# Reading a binder's face on a GerMN domain

What does a small protein have to cover to hold on to this target? The target is a GerMN domain-containing protein from the bacterium *Anaerostipes*, and the patch in question has three parts. There is an exposed strand, a helix lying beside it, and a closing loop near the end of the chain that is rich in greasy residues. Charged side chains sit around the edges.

Target sequence: MLIFCAGCSKKDDEDTQSKDGTGIYYTNKTYTKLIRKDKDIDVQMNSQLGAEELLDEMSRVGRNSKYKTAIPEDINISNVTVSNNIAYVDFSVGYKKIEPNEDVICKAAIVYTLTQLKGVGYVEFTVSGRPIIDTDGKLIGALNRDSFIFGELPME

The binder is a minibinder of 70 residues, and this is the parent sequence from which everything starts.

Starting binder sequence: MRKTAYFLIEDGNEISLFKLEYENGRPVIKHYPLTEKSLEKLKELFKDYDLEKKPISDDEVIIYLDKKEQ

Structure prediction before any mutation:
């Protein structure tokens, strides 16, 4: 009757709006934020099928919604494969024309949405099967939610 | 040589993208209007700076960063 780290407290498997909330991440019209539109997501489903379904859902926002898909219209996701806790997301060649803020928003939306699946802890991006190198000459490897924190501050 | 940095601040079901850059040698952050929680997180992150918000349009803000005197 003692100890009790036992979880008491909240019901965590009940509603699409649990305290952490699950949903699909969209952007606003100016690509300045991500907004989670709450939806019931079976986070325990097969992670390959889940990744495919979530990416499809990210693409389906209606044109008159205040939400906008974070995947720019002229960029396609050619493939997603989940293996060993990583979702490998391949962009078509249109990706090379992406603007920097759209790039961050698009990748973050995909990472935040897919890592809700239990079997997906990271996302790794390629373009036409090839790794992406950022403007600092570094490979963009596997990303998680913490990978989108602060870049280097500019010099005065 | 100028650099631009992007960073994200999470607040509930929204995650705001911030862009830090220099204008005329002055560091600025361009962002949509902040929640109080996001502004608090920015003040922590840039605690060595005084932040001055200036609206640009209905839903866009510039934040000027002025280094505090030591």
């Amino acid at each position: 009757m003692l100890i009790f780290c036992a979880g008491c407290s909240k019901k965590d498997d009940e509603d699409t709006q649990s305290k952490d909330g699950t949903g699909i991440y969209y952007t606003n019209k100016t690509y300045t934020k991500l907004i989670r539109k709450d939806k019931d997501i079976d986070v325990q489903m097969n992670s390959q099928l889940g990744a495919e379904e979530l990416l499809d859902e990210m693409s389906r926002v209606g044109r008159n919604s205040k939400y906008k898909t974070a995947i720019p219209e002229d960029i396609n996701i050619s493939n997603v494969t989940v293996s060993n806790n990583i979702a490998y997301v391949d962009f078509s060649v249109g990706y090379k024309k992406i603007e920097p803020n759209e790039d961050v928003i698009c990748k973050a939306a995909i990472v935040y949405t897919l890592t809700q699946l239990k079997g997906v802890g990271y996302v790794e991006f390629t373009v036409s099967g090839r790794p992406i190198i950022d403007t600092d000459g570094k490979l963009i490897g596997a990303l998680n939610r913490d990978s989108f924190i602060f870049g280097e501050l500019p010099m005065e | 040589m100028r650099k631009t940095a992007y960073f994200l601040i999470e607040d509930g079901n929204e995650i705001s993208l911030f862009k830090l850059e220099y204008e005329n040698g002055r560091p600025v952050i361009k962002h949509y209007p902040l929640t109080e929680k996001s502004l608090e997180k920015l003040k922590e992150l840039f605690k060595d700076y005084d932040l001055e918000k200036k609206p640009i349009s209905d839903d866009e803000v510039i934040i000027y960063l002025d280094k505090k005197e030591q």

How does it sit? The binder's second strand runs along the target's strand, and its Ile15 and Leu17 make backbone hydrogen bonds with the target's Leu34 and Thr32. The binder's first strand lies nearby, with Tyr6 facing the target's helix and Leu8 bonded, backbone to backbone, to the target's Phe148. Binder residues Leu20 and Tyr22 reach the closing loop around Leu153, Pro154 and Glu156. Two salt bridges, Lys3 to the target's Glu152 and Glu14 to the target's Lys33, add charge pairing.

All structures and binding effects here are computed, not measured: each verdict rests on how a structure prediction model scored the interface.

## The helix side and the central strand

What happens if the ring facing the helix gives way to a charge? The first mutant carries glutamate in place of Tyr6. In the parent sequence, this first-strand tyrosine lies against Pro100, Asn101 and Val104 of the target's helix. The mutation is predicted to leave binding about where it was, so the parent sequence stays. Glu6 keeps only slight contact with Pro100 and Val104, as might be expected of a charged side chain with no ring. The pose shifts: binder Tyr49 now meets the target's Leu153, while Ala5 loses Gly151 and the side chain of Asn13 loses its hold on Arg36. Perhaps the gain offsets some of the losses.

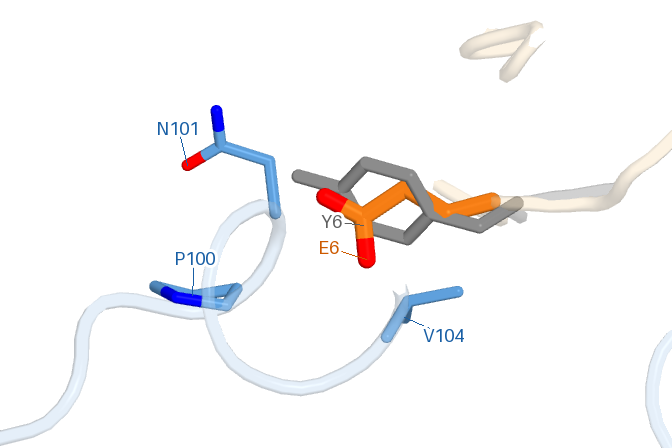
Glutamate in place of Tyr6, with the old side chain in gray, the new one in orange and the target's Pro100, Asn101 and Val104 in blue. Here and below, any dashes link polar atoms that lie close in one sampled model; the text counts only contacts that most of the models share.

Now move to the second strand and change three residues at once. What do tyrosine in place of Ile15, isoleucine in place of Glu21 and phenylalanine in place of Tyr22 do together? Ile15 sits among the target's Tyr25, Leu34 and Tyr112, and its backbone bonds to Leu34. Glu21 has no lasting contact with the target, and Tyr22 rests against Pro154 and Glu156. This mutant is predicted to bind far more weakly, and the parent sequence is kept. The model doesn't settle on a reliable pose, so there are no new contacts to read. Nor can the blame be assigned, because three mutations arrived together.

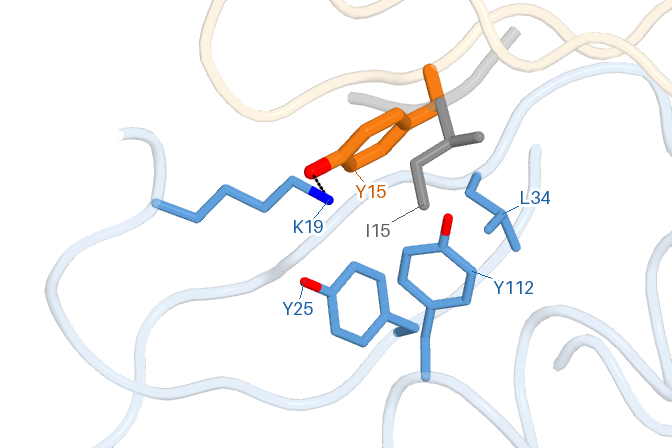
Tyrosine in place of Ile15, shown with the target's Lys19, Tyr25, Leu34 and Tyr112.

What of the loops and the outer helix? The next mutant has aspartate in place of Asn13, alanine in place of Tyr32 and glutamate in place of Ser38. Asn13 bonds to Arg36 through both its backbone and its side chain. Tyr32 has a hydrogen bond with the target's Thr30 and lies against Thr32, while Ser38 touches nothing on the target for long. Together the three are expected to make no real difference, and the parent sequence stands. The binder settles in a different pose, in which Asp13 has lost its contacts, Ala32 lies against the target's Met155 and Glu38 only grazes that same residue. With so much rearranged, the separate effects can't be told apart.

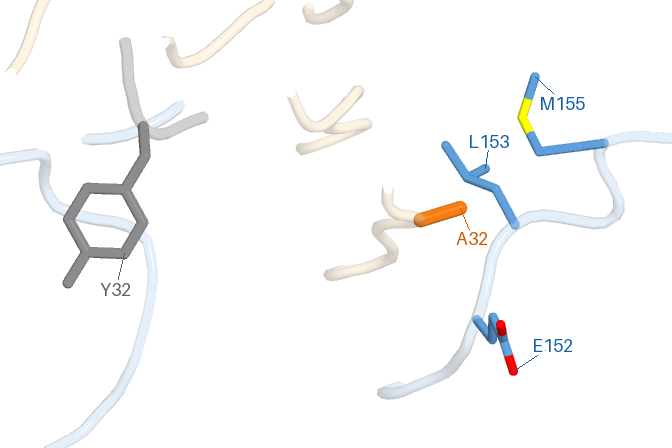
Alanine in place of Tyr32, with the old binder laid onto the new pose and the target's Glu152, Leu153 and Met155 drawn.

Can one of those strand mutations be judged alone? Here is tyrosine in place of Ile15 by itself, at the spot between Tyr25, Leu34 and Tyr112. It is predicted to impair binding, plainly though less severely than the triple mutant did, and the parent sequence is unchanged. Again the model offers no pose firm enough to describe. Tyrosine is bulkier than isoleucine and carries a polar hydroxyl, so it may simply fit this spot poorly. The mutation is enough to do harm alone, though the other two may have added to the damage in the triple mutant.

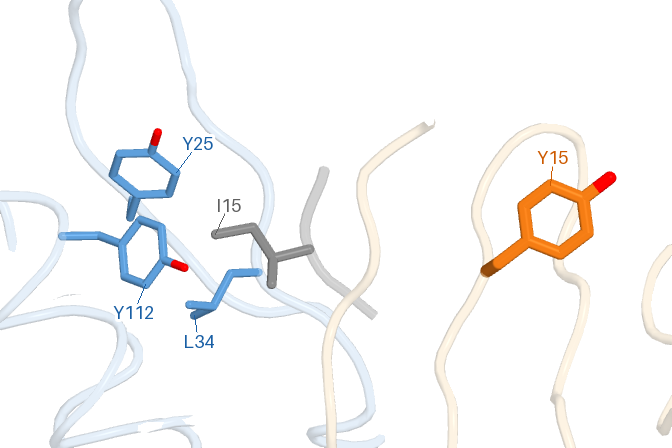
Tyrosine in place of Ile15, laid onto the earlier design's pose, with the target's Tyr25, Leu34 and Tyr112.

## The loop at position 32 and the second strand

Does the loop tyrosine earn its place? Consider lysine in place of Tyr32, which gives up the hydrogen bond with Thr30 and the contact with Thr32. This mutant is predicted to bind more tightly, and it becomes the new parent sequence. Yet Lys32 itself makes no lasting contact with the target. What changes is the pose: Ala5 moves from Gly151 to Pro154, Pro27 meets Leu153, and Leu45 meets Ile149. Those added contacts with the closing loop may account for the gain, but nothing shows the lysine contributing directly.

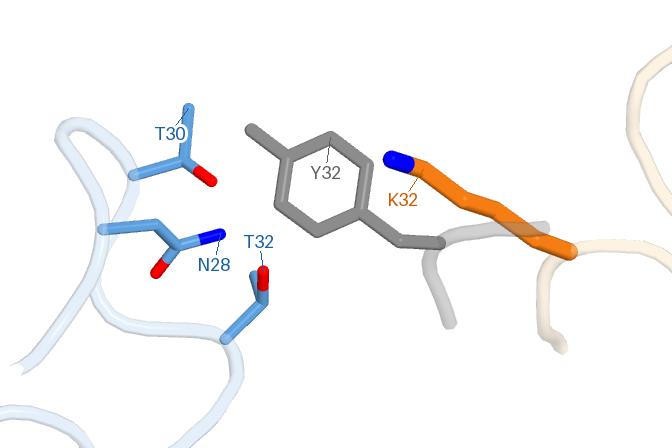
Lysine in place of Tyr32, with the target's Asn28, Thr30 and Thr32.

Back to the second strand: what if Ile15 becomes a long, positively charged chain? The mutation is lysine in place of Ile15, whose neighbors are still Tyr25, Leu34 and Tyr112. It is expected to hurt binding badly, so the parent sequence keeps its isoleucine. No dependable pose comes out of the model. A likely reason is that a charge is costly where an aliphatic side chain had been sitting against leucine and two tyrosine rings.

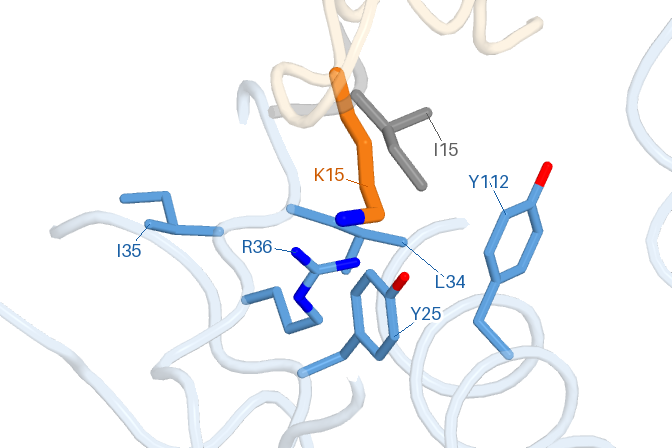
Lysine in place of Ile15, laid onto the earlier design's pose, with the target's Tyr25, Leu34, Ile35, Arg36 and Tyr112.

Two residues along, could a greasy side chain be swapped for a larger greasy one? Take phenylalanine in place of Leu17. The leucine touches the target's Thr32, Asn101, Val104 and Ile105, and its backbone bonds to Thr32. The mutant is predicted to bind far more weakly, and the parent sequence is retained. The model can't place the interface with confidence. Since phenylalanine is also apolar, its bulk and its flat ring are the likelier problem.

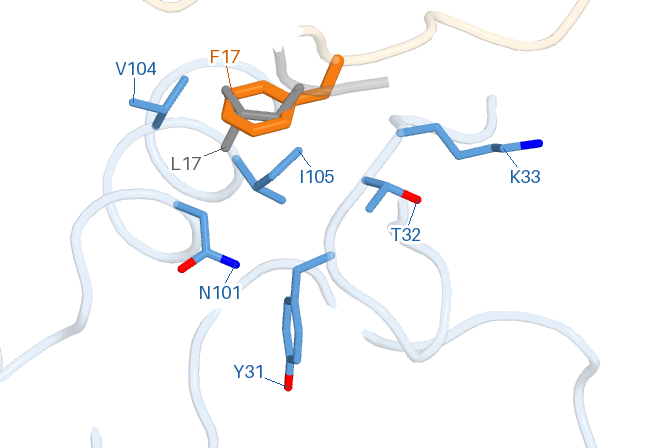
Phenylalanine in place of Leu17, with the target's Tyr31, Thr32, Lys33, Asn101, Val104 and Ile105.

Between those two positions lies a small residue. Does losing a single hydroxyl matter? The mutation is alanine in place of Ser16, which makes only faint contact with the target's Thr32 and Lys33. It is predicted to impair binding severely, and the parent sequence holds. Ala16 has no lasting contact, and the whole binder takes up a different pose. Such slight contacts don't explain so large a drop, so the cause stays open.

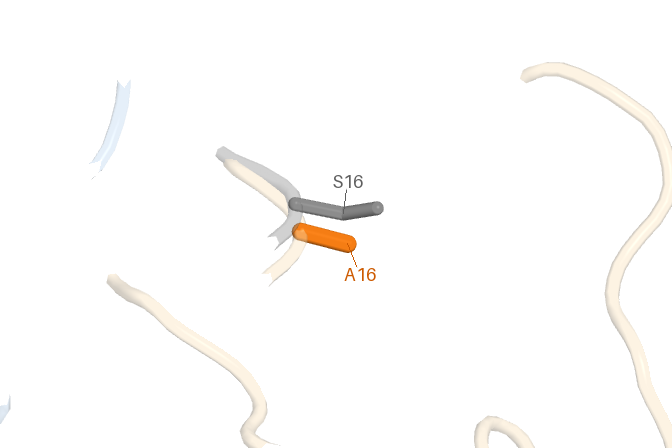
Alanine in place of Ser16, with the old binder laid onto the new pose and no target residue close enough to be drawn.

Return to the helix side. If Tyr6 can be replaced by a charge, what about a smaller ring? The mutant has histidine in place of Tyr6, which again starts against Pro100, Asn101 and Val104. It is expected to bind about as well as the parent sequence, which therefore stays. His6 keeps Pro100 and Val104 but gives up Asn101, while elsewhere Asn13 loses its packing against Arg36 and Leu45 its contact with Ile149. Histidine is also aromatic, which may be why much of the local contact survives.

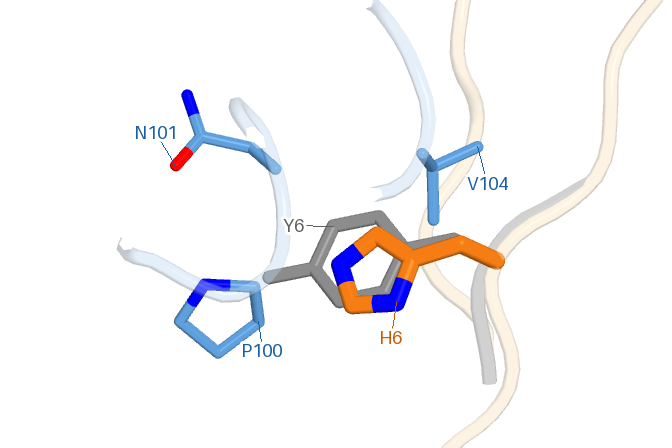
Histidine in place of Tyr6, with the target's Pro100, Asn101 and Val104.

Would the opposite charge fare any differently at position 15? Here is glutamate in place of Ile15, set against the same Tyr25, Leu34 and Tyr112. Predicted binding falls steeply, and the parent sequence remains. As with lysine, no trustworthy pose results. Since either charge does great harm, the trouble is probably charge itself in apolar surroundings, whatever its sign.

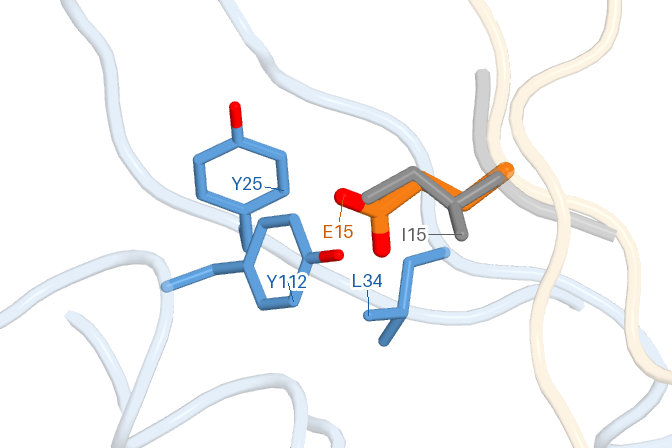
Glutamate in place of Ile15, laid onto the earlier design's pose, with the target's Tyr25, Leu34 and Tyr112.

## The closing loop and the outer face

How much can rest on a side chain that seems to do little? The mutation is arginine in place of Phe7, which in the current parent sequence makes only light contact with the target's Phe148 and Phe150. The mutant is predicted to bind far more weakly, and the parent sequence is kept. The pose can't be trusted, so any new contacts are unknown. Arginine brings a charge to a place beside two phenylalanines, which may be part of the reason, although the light starting contacts alone wouldn't suggest so large a loss.

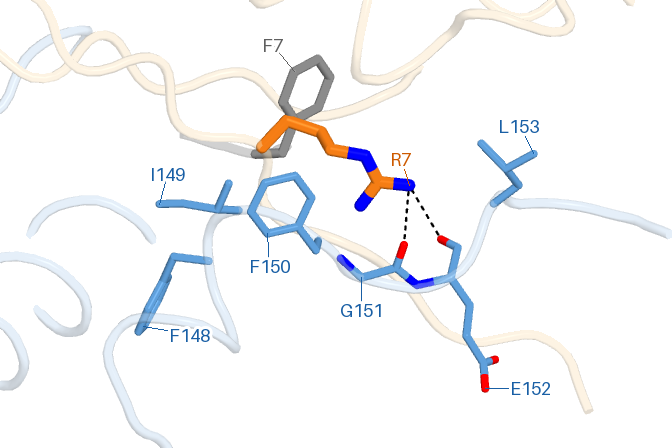
Arginine in place of Phe7, with the target's Phe148, Ile149, Phe150, Gly151, Glu152 and Leu153.

What if one mutation faces the closing loop and two lie away from it? This mutant has leucine in place of Pro27, arginine in place of Lys37 and tyrosine in place of Lys53. Pro27 rests on the target's Leu153, while the two lysines have no lasting contact. The combination is predicted to improve binding and becomes the parent sequence. Leu27 now lies against Pro154, and positions 37 and 53 still don't engage the target. Tyr22 gains Met155 and Glu156, and Phe46 gains Phe150, while Asn13, Leu20 and Leu45 each lose a contact. The new packing on the closing loop may help, but the three mutations can't be credited separately.

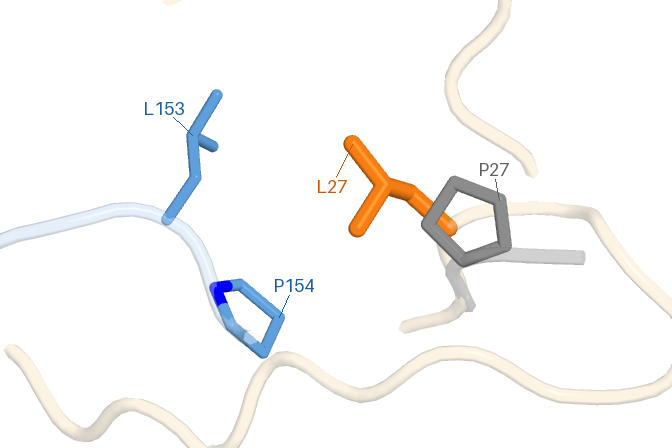
Leucine in place of Pro27, with the target's Leu153 and Pro154.

Can the second strand take a large ring near its end? Try tyrosine in place of Glu21, a residue that only brushes the target's Pro154. Binding is predicted to suffer greatly, and the parent sequence is unaltered. The binder adopts a different pose, where Tyr21 makes a glancing contact with Asp136. Neither the old contact nor the new one is enough to explain the size of the loss.

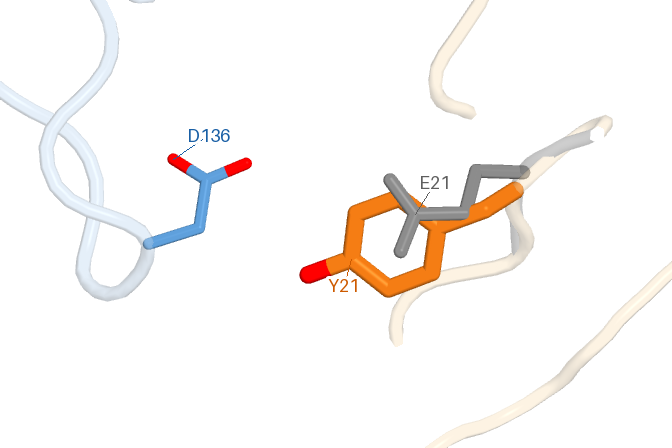
Tyrosine in place of Glu21, with the old binder laid onto the new pose and the target's Asp136 drawn.

And what can a residue do that doesn't touch the target at all? Consider glutamate in place of Ser38, on the binder's helix, now without the partners it had earlier. It is expected to help binding, and the mutant is carried forward as the parent sequence. Glu38 has no lasting contact with the target, just like the serine before it. The contacts therefore give no reason for the gain.

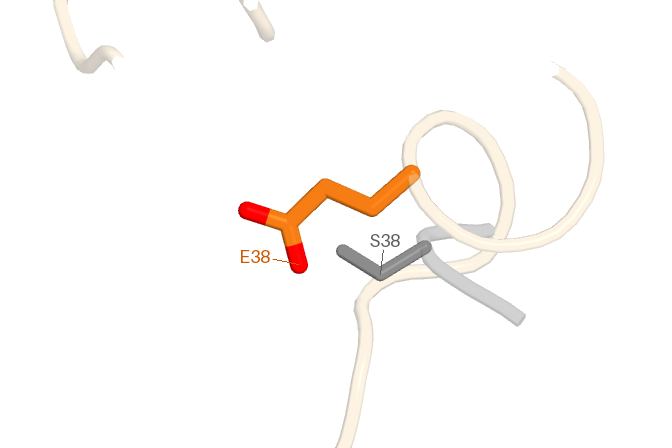
Glutamate in place of Ser38, with no target residue close enough to be drawn.

If a bigger apolar side chain is one test of position 17, what does a charged one do? The mutation is glutamate in place of Leu17, at the meeting point of Thr32, Asn101, Val104 and Ile105. This mutant is predicted to bind far more weakly, so the parent sequence keeps its leucine. Once more the model gives no reliable pose. A negative charge is probably unwelcome next to valine and isoleucine.

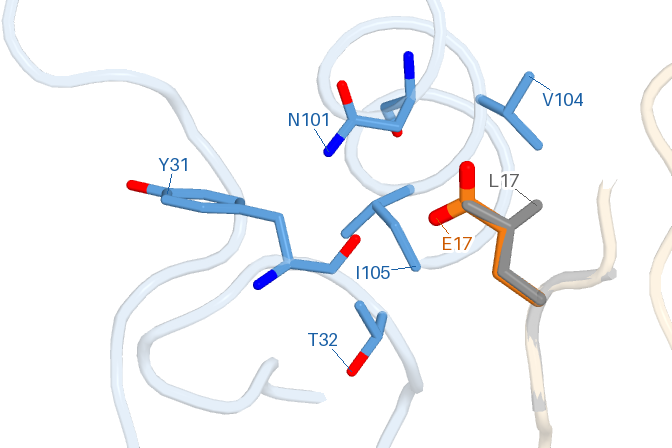
Glutamate in place of Leu17, laid onto the earlier design's pose, with the target's Tyr31, Thr32, Asn101, Val104 and Ile105.

Does the closing loop insist on an aromatic ring? Put arginine in place of Tyr22, which lies against Pro154, Met155 and Glu156. Predicted binding is essentially level, and the parent sequence is not replaced. The side chain of Arg22 forms hydrogen bonds to the backbone of Pro154 and Met155 and stays against Glu156. These polar contacts, with a positive charge near a negative one, may make up for the lost ring.

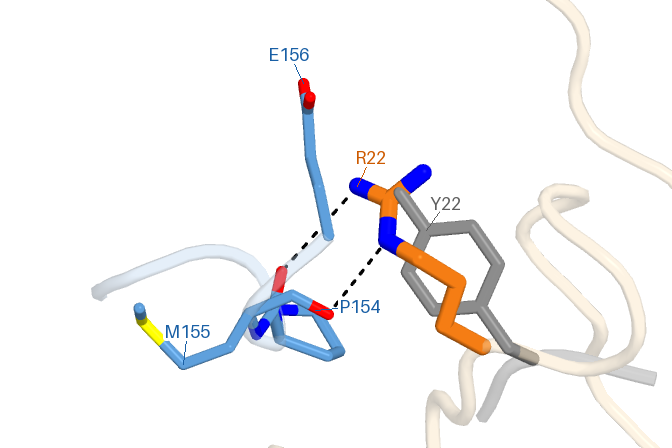
Arginine in place of Tyr22, with the target's Pro154, Met155 and Glu156.

## The whole interface, and what it asks for

Which sequence stands at the end? It is the one with glutamate at position 38, which also carries Lys32, Leu27, Arg37 and Tyr53. It is predicted to bind far more tightly than the starting binder.

Final binder sequence: MRKTAYFLIEDGNEISLFKLEYENGRLVIKHKPLTERELEKLKELFKDYDLEYKPISDDEVIIYLDKKEQ

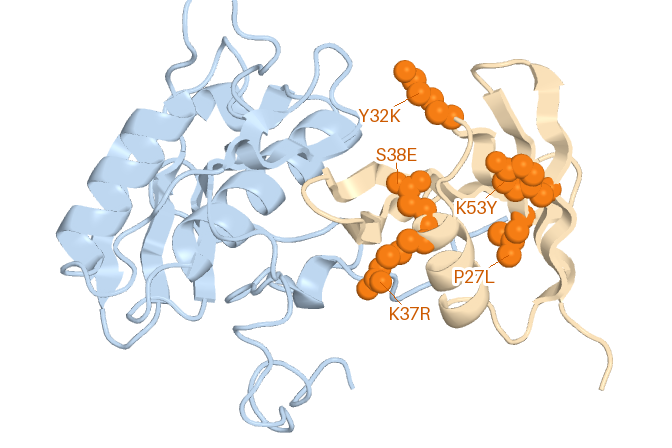
The whole final complex, with the target in pale blue, the binder in pale orange and the side chains that differ from the start as orange spheres.

So what does this target want from a binder? Above all, the predictions favor a second strand that pairs with the target's strand and offers aliphatic side chains of moderate size. Isoleucine at position 15 suits Tyr25, Leu34 and Tyr112, and leucine at 17 suits Thr32, Asn101, Val104 and Ile105. Charge is predicted to do great harm at both, and so is the larger ring tried at 17; tyrosine at 15 is also harmful. Between them, Ser16 is best left alone, even though its contacts don't say why.

On the first strand, the predictions favor keeping an apolar residue at position 7, where arginine is the only alternative tried. Position 6 is forgiving: tyrosine, histidine and glutamate come out about level against the helix.

At the closing loop, position 22 can use either a ring or an arginine that bonds to the loop's backbone. Leucine at 27 belongs to a helpful set, but its own share is unknown. Glu21 is better not replaced by tyrosine, while isoleucine there was seen only alongside other mutations.

Away from the main contacts, lysine at 32 and glutamate at 38 are each predicted to help without touching the target, a reminder that contacts don't tell the whole story. The final model also pairs charges around the rim: binder Arg2 with the target's Asp136 and Glu152, Glu10 with Arg145, and Glu14 with Lys33. None of these was tested by mutation, so they are reasonable features to keep rather than proven needs.